The target is a bacterial plasmid stabilization protein: MSYRIELRPAAVRALKKIDHQDRDRIRGAIALLGENPRPPGAKALQGRDGLRVRVGNYRIIYTIDDDVLVIAVVTLGHRRDVYGR

The starting nanobody, numbered sequentially along its chain: QVQLQESGGGLVQPGGSLRLSCAASGFTSNFFRMSWVRQAPGEGREWVSGIDWVIDVPDYADSVKGRFTIARDNVKNTLYLLMDSLKSDDTAVYYCAKFPFGGSVSDIDGADSWGQGTQVTVSS

A model of the two together, with the target as the first chain:
Amino acid sequence: MSYRIELRPAAVRALKKIDHQDRDRIRGAIALLGENPRPPGAKALQGRDGLRVRVGNYRIIYTIDDDVLVIAVVTLGHRRDVYGR
Amino acid sequence: QVQLQESGGGLVQPGGSLRLSCAASGFTSNFFRMSWVRQAPGEGREWVSGIDWVIDVPDYADSVKGRFTIARDNVKNTLYLLMDSLKSDDTAVYYCAKFPFGGSVSDIDGADSWGQGTQVTVSS
Repeated sequence: MSYRIELRPAAVRALKKIDHQDRDRIRGAIALLGENPRPPGAKALQGRDGLRVRVGNYRIIYTIDDDVLVIAVVTLGHRRDVYGR
Repeated sequence: QVQLQESGGGLVQPGGSLRLSCAASGFTSNFFRMSWVRQAPGEGREWVSGIDWVIDVPDYADSVKGRFTIARDNVKNTLYLLMDSLKSDDTAVYYCAKFPFGGSVSDIDGADSWGQGTQVTVSS
């Protein structure tokens, strides 16, 4: 089952700052979430809705809406800059 | 359900300029890329330029760098290709194409929507 992917403004701003190689890798990882929204490496956020996955030195923060089959990429950033959860 | 329609092609002399447009409708997400792809008579399709739609980041084939400019209008849902310093080698049908998710900007095999094409002819 394939989910539609939507990038929120914070994720858009973060992607603009990332160099093209890392951006391509992150973009590929986000696309894979559309095919498998809950991969083994996904972890629930502490104290709030959403999940996180790791891609190299980056973390992607996202939410899943199973009713409308949408993944919202809320934000992303370097692992040391995104508060680890 | 995505619909793409190119316009702006025509006959132009070498050294001339054209602006191509691609009117788009039916987008259901912001996670995609758009490209211009051209096909000369008797040739395969050649990627020309692409843009990451949501972050507005362009890229170009070496053959057109410095001469062509890709742009998008997120309000009008329109993709543009501004072509300057046109050469006879630029003669082709120009297509706009949508790519649904990540991967290489120059990989035309990943397109899920294509326009009908607009003819550009550069001749003296």

All structures and effects on binding described here are computed predictions, not measurements.

Are the binder swaps Phe31Tyr and Asp52Pro predicted to strengthen, weaken or preserve binding?

Result: They weaken it greatly, by this estimate, and no reliable pose emerges. In the starting binder, Phe31 of CDR1 nestles among target Ile5, Leu7, Arg27, Ile30 and Ala31, while Asp52 of CDR2 forms a salt bridge with target Arg27. Either adding a hydroxyl to that largely nonpolar patch or removing the charge could be responsible. The start remains the incumbent, the best design so far and the basis for further swaps.

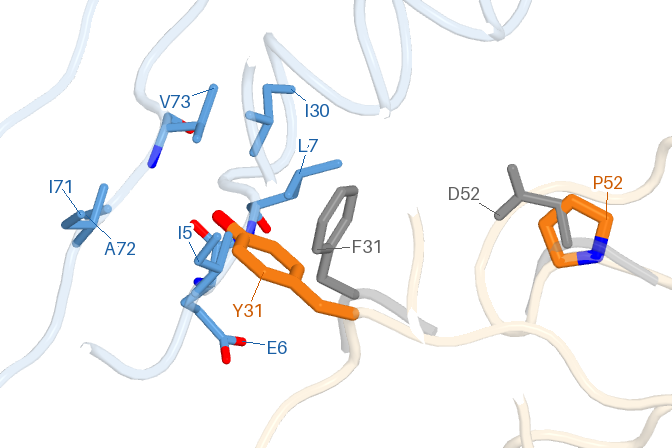
Phe31Tyr and Asp52Pro laid onto the earlier pose near target Ile5, Leu7 and Ile30, with old side chains gray, new ones orange and target residues blue. Only one of the repeated predictions is pictured each time, with dashes for its possible hydrogen bonds; the text counts only contacts that most of the models share.

After Val54Ala and Phe101Trp, how well is this binder expected to bind?

Result: Probably better than before. Shortening CDR2 residue 54 gives up steady contact with target Val12, and binder Ser29 leaves target Arg4. In CDR3, Trp101 lies against target Arg27 and Ile30, whereas phenylalanine met Ala31. The broader ring may outweigh the losses, though neither swap is tested alone. Both carry forward.

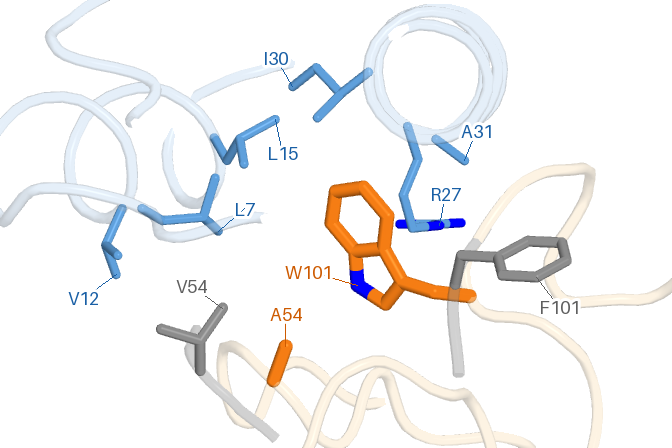
Phe101Trp and Val54Ala with target Val12, Arg27, Ile30 and Ala31.

How is the computed favourability of binding affected by Val57Trp and Val105Phe?

Result: It goes down sharply, and the incumbent stays. Binder Val57 had rested against target Lys16, and the backbone of binder Val105 had hydrogen-bonded to target Asp24. The larger rings may be hard to accommodate, but without a dependable pose the cause is unclear.

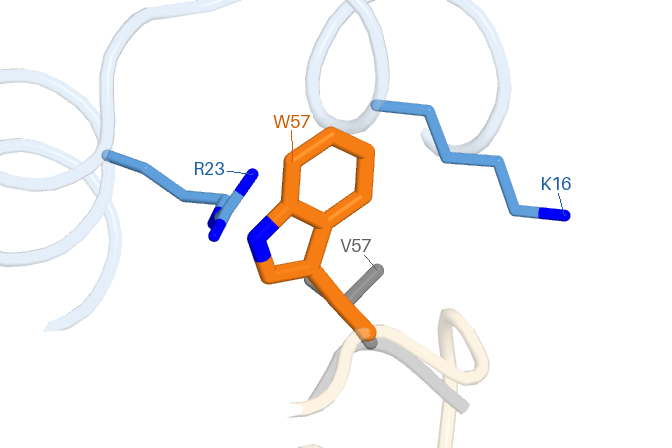
Val57Trp with target Lys16 and Arg23.

Is predicted binding enhanced in the Val105His variant?

Result: Yes, enhanced. This CDR3 residue keeps its backbone hydrogen bond to target Asp24 and now also touches and hydrogen-bonds to both His20 and Asp24 on the target helix. Binder Asp59 gains a salt bridge with target Arg23. Histidine's ring nitrogens plausibly suit this polar surface better than valine's hydrocarbon, and the variant becomes the incumbent.

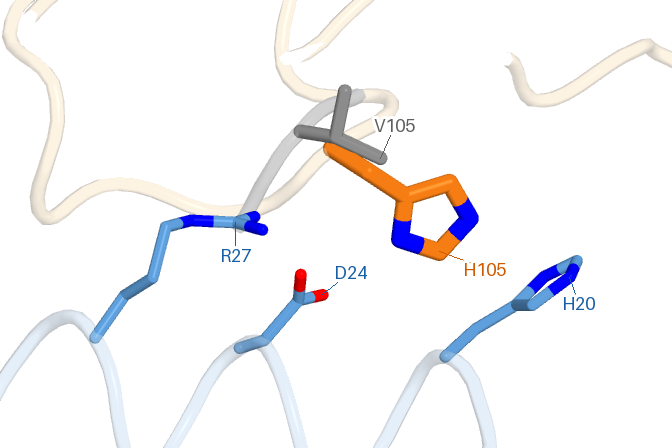
Val105His with target His20, Asp24 and Arg27.

Is Gly103Leu estimated to strengthen, weaken or preserve binding?

Result: It weakens binding, by this estimate. The backbone hydrogen bonds from binder residues 103 and 101 to target Arg27 disappear, as does the bridge from binder Asp59 to target Arg23. A new salt bridge between binder Arg33 and target Asp24 does not compensate. Glycine, which is retained, may permit a CDR3 shape that leucine disfavours.

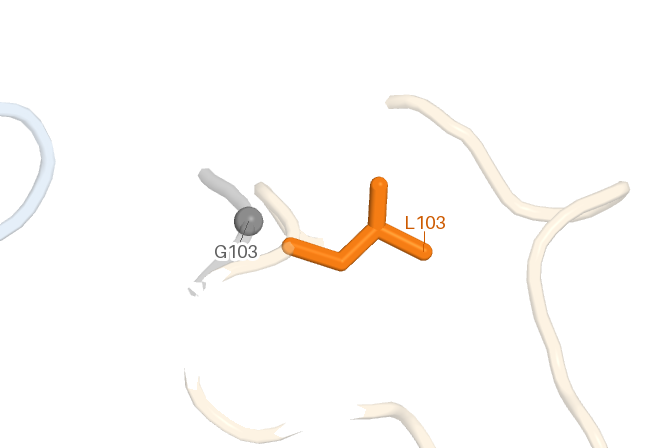
Gly103Leu, with no target residue close enough to be drawn.

With Asp59Tyr and Trp101Gln, how well is the binder predicted to bind?

Result: Probably better than the incumbent, so both swaps are kept. Binder residue 59 trades its links to target His20 and Arg23 for a hydrogen bond to Arg27. Binder Gln101 only grazes target Arg27 and Ala31, where tryptophan had pressed against Leu7, Arg27 and Ile30. The pose shifts, bringing binder Thr28 and Ser29 onto the target strand at Arg4 and Ile5, and separating the like charges of binder Arg33 and target Arg27. This repositioning may explain the gain, which cannot be assigned to either swap.

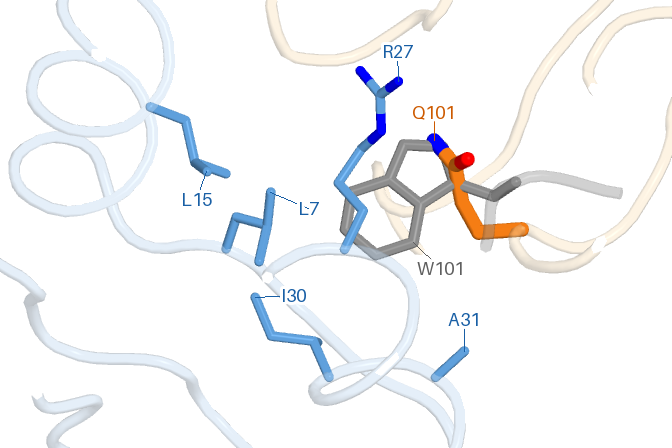
Trp101Gln with target Leu7, Arg27, Ile30 and Ala31.

What happens to the modelled favourability of binding with Asn30Arg and Gln101Tyr?

Result: It falls steeply, and neither swap is kept. Binder Asn30 had hydrogen-bonded to target Glu6 and the Leu7 backbone. Arginine finds no lasting partner, and binder Thr28 and Ser29 also release the strand. Binder Tyr101 does engage target Arg27, but this and other new bonds to the helix apparently cannot replace the hold on the strand.

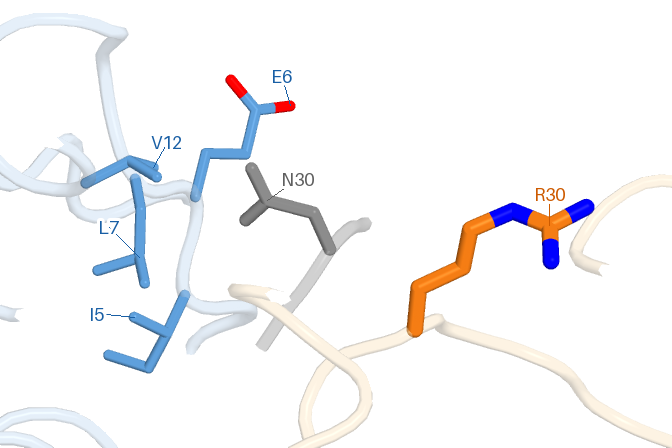
Asn30Arg with target Ile5, Glu6, Leu7 and Val12.

Do Phe31Leu and Tyr59Asp enhance predicted binding?

Result: No, it is greatly diminished, and the incumbent stands. Binder Leu31 keeps most of phenylalanine's neighbours but misses target Leu7, while binder Asp59 loses the hydrogen bond to target Arg27. Either loss could matter, despite binder Gln101 settling against target Ile5 and Ala31.

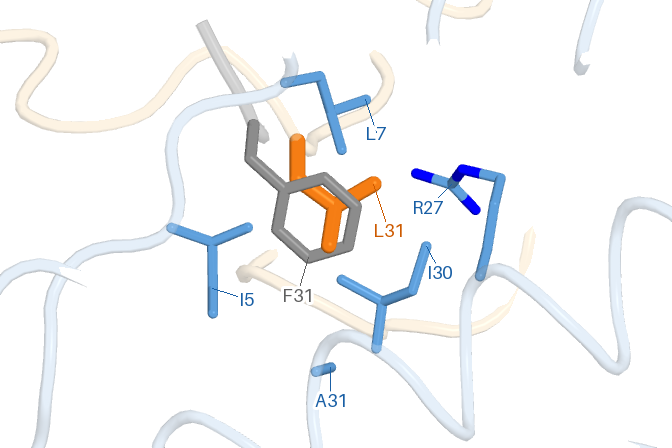
Phe31Leu with target Ile5, Leu7, Arg27, Ile30 and Ala31.

Are Ile55Asn and Gly102Arg expected to strengthen, weaken or preserve binding?

Result: They weaken it severely, by this estimate, and are dropped. In CDR2, Ile55 had contacted target Val12, Leu15, Lys16 and Arg23, whereas binder Gly102 had no steady partner. The variant cannot be placed reliably, but a polar amide seems ill suited to isoleucine's greasy surroundings, and arginine adds positive charge against an already basic site.

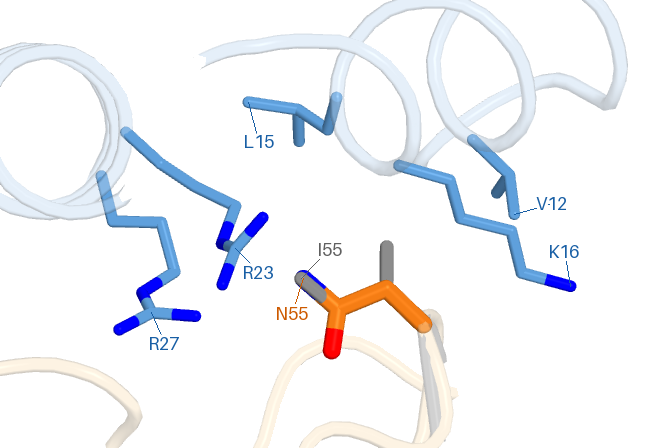
Ile55Asn laid onto the earlier pose beside target Val12, Leu15, Lys16 and Arg23.

After Phe31Met and Val57Met, how well does the modelled binder bind?

Result: Probably far less well, so the incumbent holds. No convincing pose is found. Binder Val57 had only brushed target Arg23, so suspicion falls on replacing the flat, well-surrounded Phe31 ring with a flexible chain, although the pair cannot establish that.

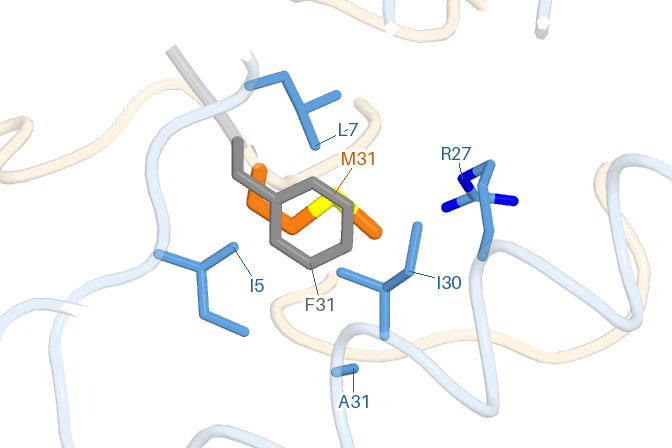
Phe31Met with target Ile5, Leu7, Arg27, Ile30 and Ala31.

How does His105Trp affect the predicted favourability of binding?

Result: It goes down. In the incumbent, His105 hydrogen-bonds to target Asp24 and Arg27, whereas tryptophan merely skims Arg27. This single swap suggests that well-placed polar atoms matter more here than ring area. Histidine stays.

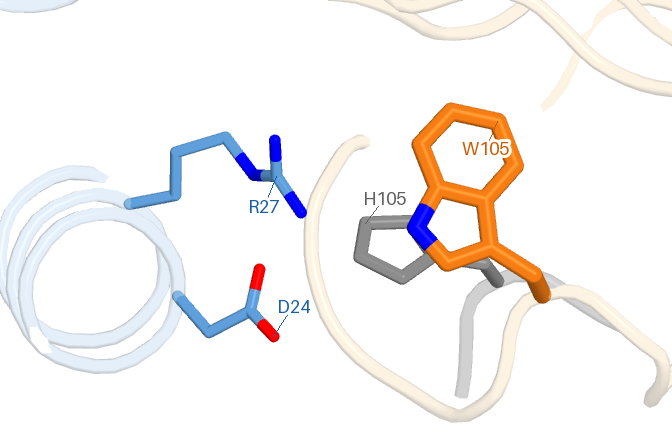
His105Trp with target Asp24 and Arg27.

Is computed binding enhanced by Phe31Trp together with Asp52Tyr?

Result: No, it is much diminished, and both are set aside. With no trustworthy pose, the explanation is tentative: tryptophan may overfill the space between target Leu7 and Ile30, while tyrosine lacks the charge to form a salt bridge with target Arg27.

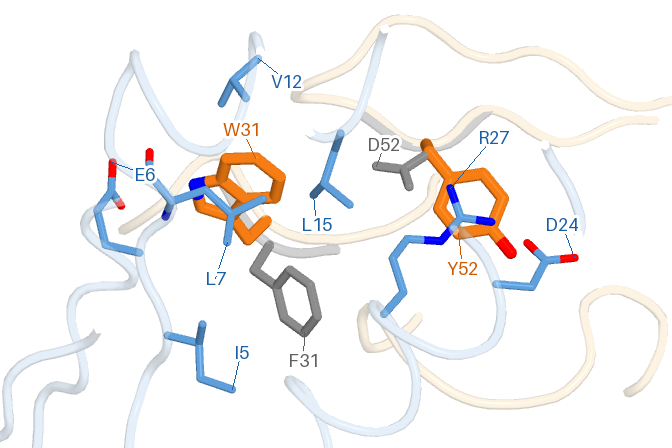
Phe31Trp and Asp52Tyr laid onto the earlier pose near target Ile5, Leu7, Asp24 and Arg27.

Would you predict that Asp52Asn and Tyr59Thr strengthen, weaken or preserve binding?

Result: They weaken it greatly, by this estimate, leaving the incumbent in place. Both original CDR2 residues hold target Arg27. Asparagine keeps aspartate's shape without its charge, and threonine has much less reach than tyrosine, so both links may suffer. The pose is too uncertain to confirm this.

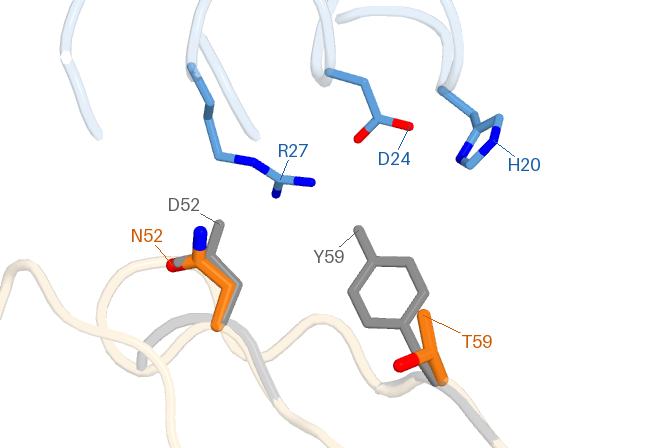
Tyr59Thr and Asp52Asn laid onto the earlier pose near target His20, Asp24 and Arg27.

Following Asp52Gln and Ile55Val, how well is the binder expected to bind?

Result: Probably much less well, and neither swap carries forward. The variant has no settled pose. Glutamine removes the charge facing target Arg27, and the shorter valine may cover less of the target helix around Val12 and Leu15.

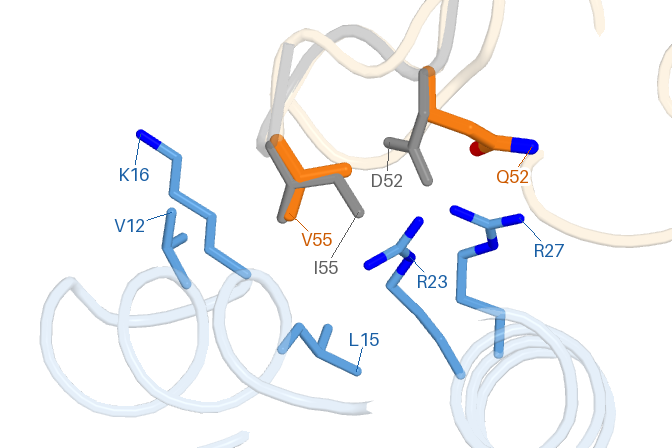
Ile55Val and Asp52Gln laid onto the earlier pose near target Val12, Leu15 and Arg27.

How does the computed favourability of binding respond to Gln101Trp and His105Ile?

Result: It drops a long way, so the incumbent is unchanged. Binder Trp101 leans on target Arg27 again, but Ile105 loses histidine's hydrogen bonds to target Asp24 and Arg27, and binder Arg33 is once more close to the like charge of Arg27. Lost bonds and renewed repulsion probably outweigh the added packing.

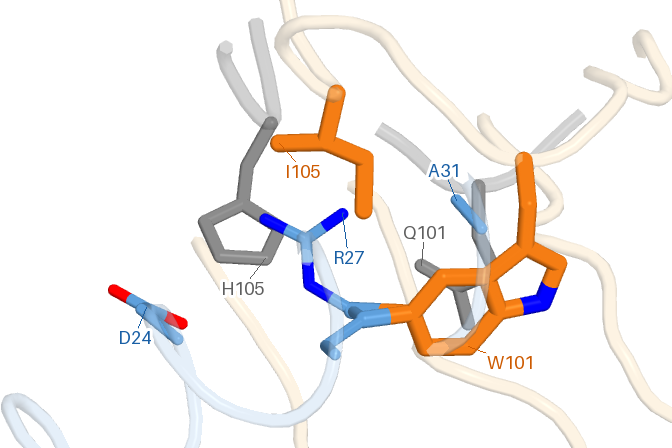
Gln101Trp and His105Ile with target Asp24, Arg27 and Ala31.

Does the variant with Phe31Leu and Ser106Thr show enhanced predicted binding?

Result: No, it is sharply diminished, and the variant is discarded. It yields no reliable pose. Binder Ser106 had no lasting target contact, so poorer filling of the patch around target Leu7 by residue 31 is plausible, though threonine could also disturb CDR3.

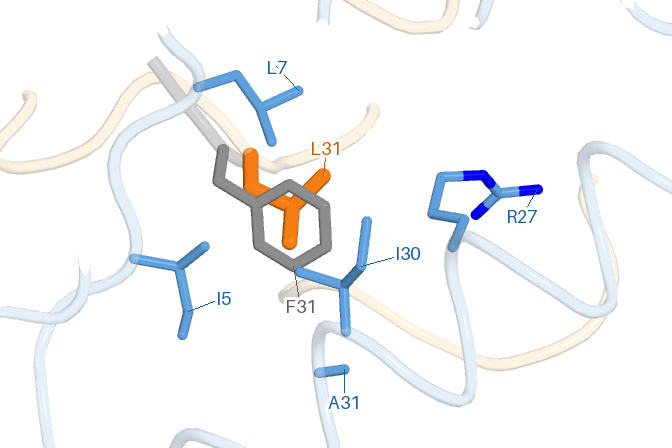
Phe31Leu with target Ile5, Leu7, Arg27, Ile30 and Ala31.

Are Asn30Ser and Phe31Leu predicted to strengthen, weaken or preserve binding?

Result: They weaken it severely, by this estimate, and the incumbent remains. Both CDR1 side chains shrink, putting at risk the hydrogen bonds to target Glu6 and Leu7 and the adjoining nonpolar packing. No dependable pose shows which matters more.

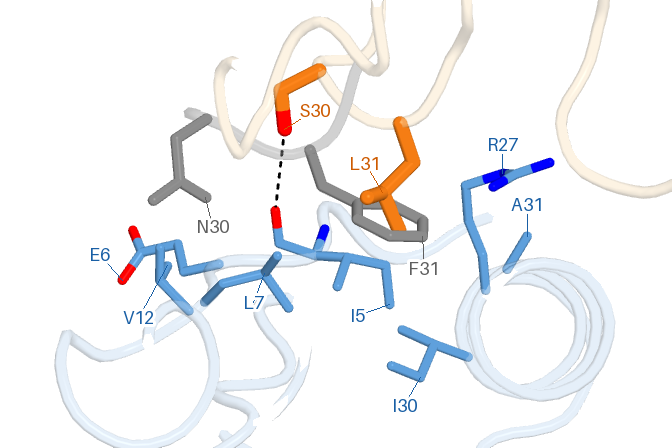
Phe31Leu and Asn30Ser with target Ile5, Glu6, Leu7 and Ile30.

After Asp52Ser and Ile55Leu, how well is this binder predicted to bind?

Result: Probably far less well, so neither is adopted. The binder's placement becomes uncertain. Serine cannot supply the salt bridge to target Arg27, and leucine, though still hydrophobic, branches differently and may fit less closely against target Val12 and Leu15.

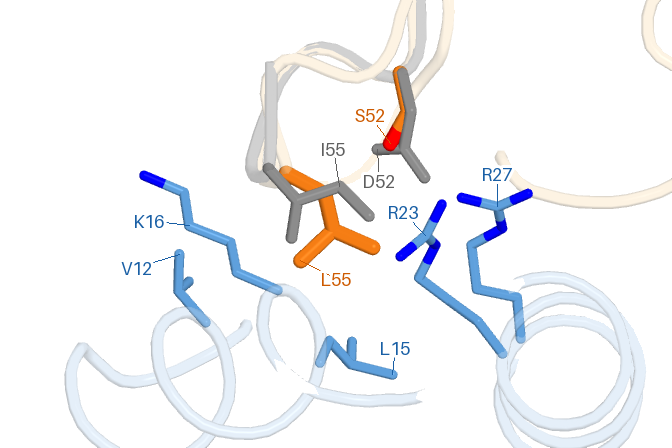
Ile55Leu and Asp52Ser laid onto the earlier pose near target Val12, Leu15 and Arg27.

How is the modelled favourability of binding affected by Ser29Asn and Ala54Lys?

Result: It goes down greatly, and the incumbent is retained. Binder Ser29 had rested on target Arg4 and bonded to the Ile5 backbone, while asparagine only brushes Arg4. Binder Lys54 lies against target Leu7, which alanine scarcely reached, but binder Asn30 loses its hydrogen bonds to target Glu6 and Leu7. Either swap could be loosening CDR1 from the strand.

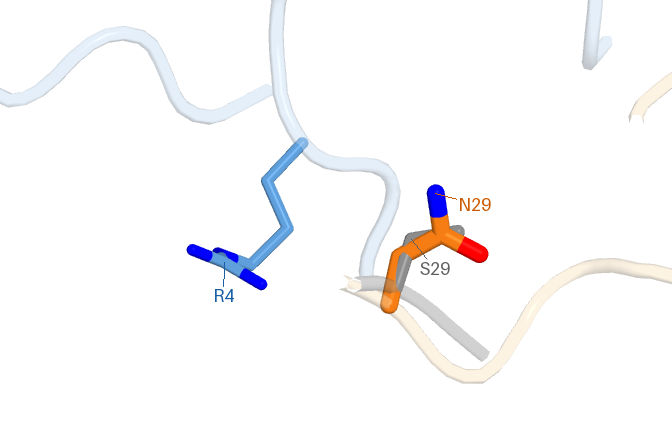
Ser29Asn beside target Arg4, with the old binder laid onto the new pose.

The best design overall carries Val54Ala, Asp59Tyr, Phe101Gln and Val105His: QVQLQESGGGLVQPGGSLRLSCAASGFTSNFFRMSWVRQAPGEGREWVSGIDWAIDVPYYADSVKGRFTIARDNVKNTLYLLMDSLKSDDTAVYYCAKFPQGGSHSDIDGADSWGQGTQVTVSS

Its interface is modelled with confidence, and it is predicted to bind far better than the start.

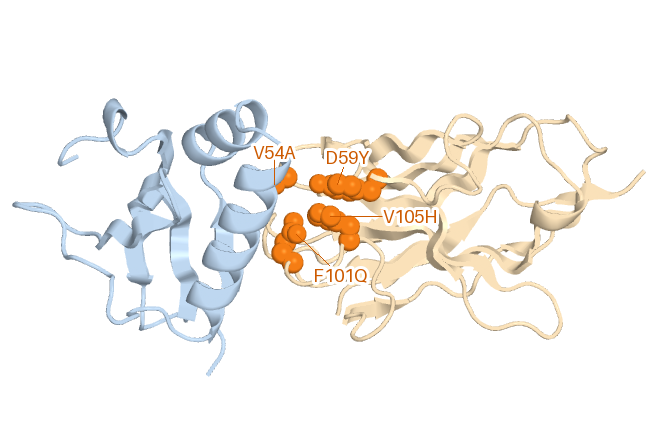
The whole final complex, with the target pale blue, the binder pale orange and side chains that differ from the start as orange spheres.

The predictions favour a binder that holds both the target's Arg4 to Leu7 strand and the neighbouring helices. Along the strand, they favour the backbone of binder Thr28 and compact hydrogen-bonding side chains at Ser29 and Asn30. For nonpolar packing, they favour binder Phe31 between strand and helix, and Ile55 against target Val12 and Leu15. Around target Arg27, they favour a negative charge at binder Asp52 and hydrogen bonds from Tyr59 and His105, the last also reaching target Asp24.

They argue against a hydrophobic replacement for binder His105, leucine in place of Gly103, and extra packing at 101 bought at the cost of polar bonds elsewhere. Every variant that alters binder Asn30, Phe31, Asp52 or Ile55 is predicted to bind far worse, even with conservative swaps. Those swaps all come in pairs, so their individual costs are unknown, but the predictions favour leaving these residues intact.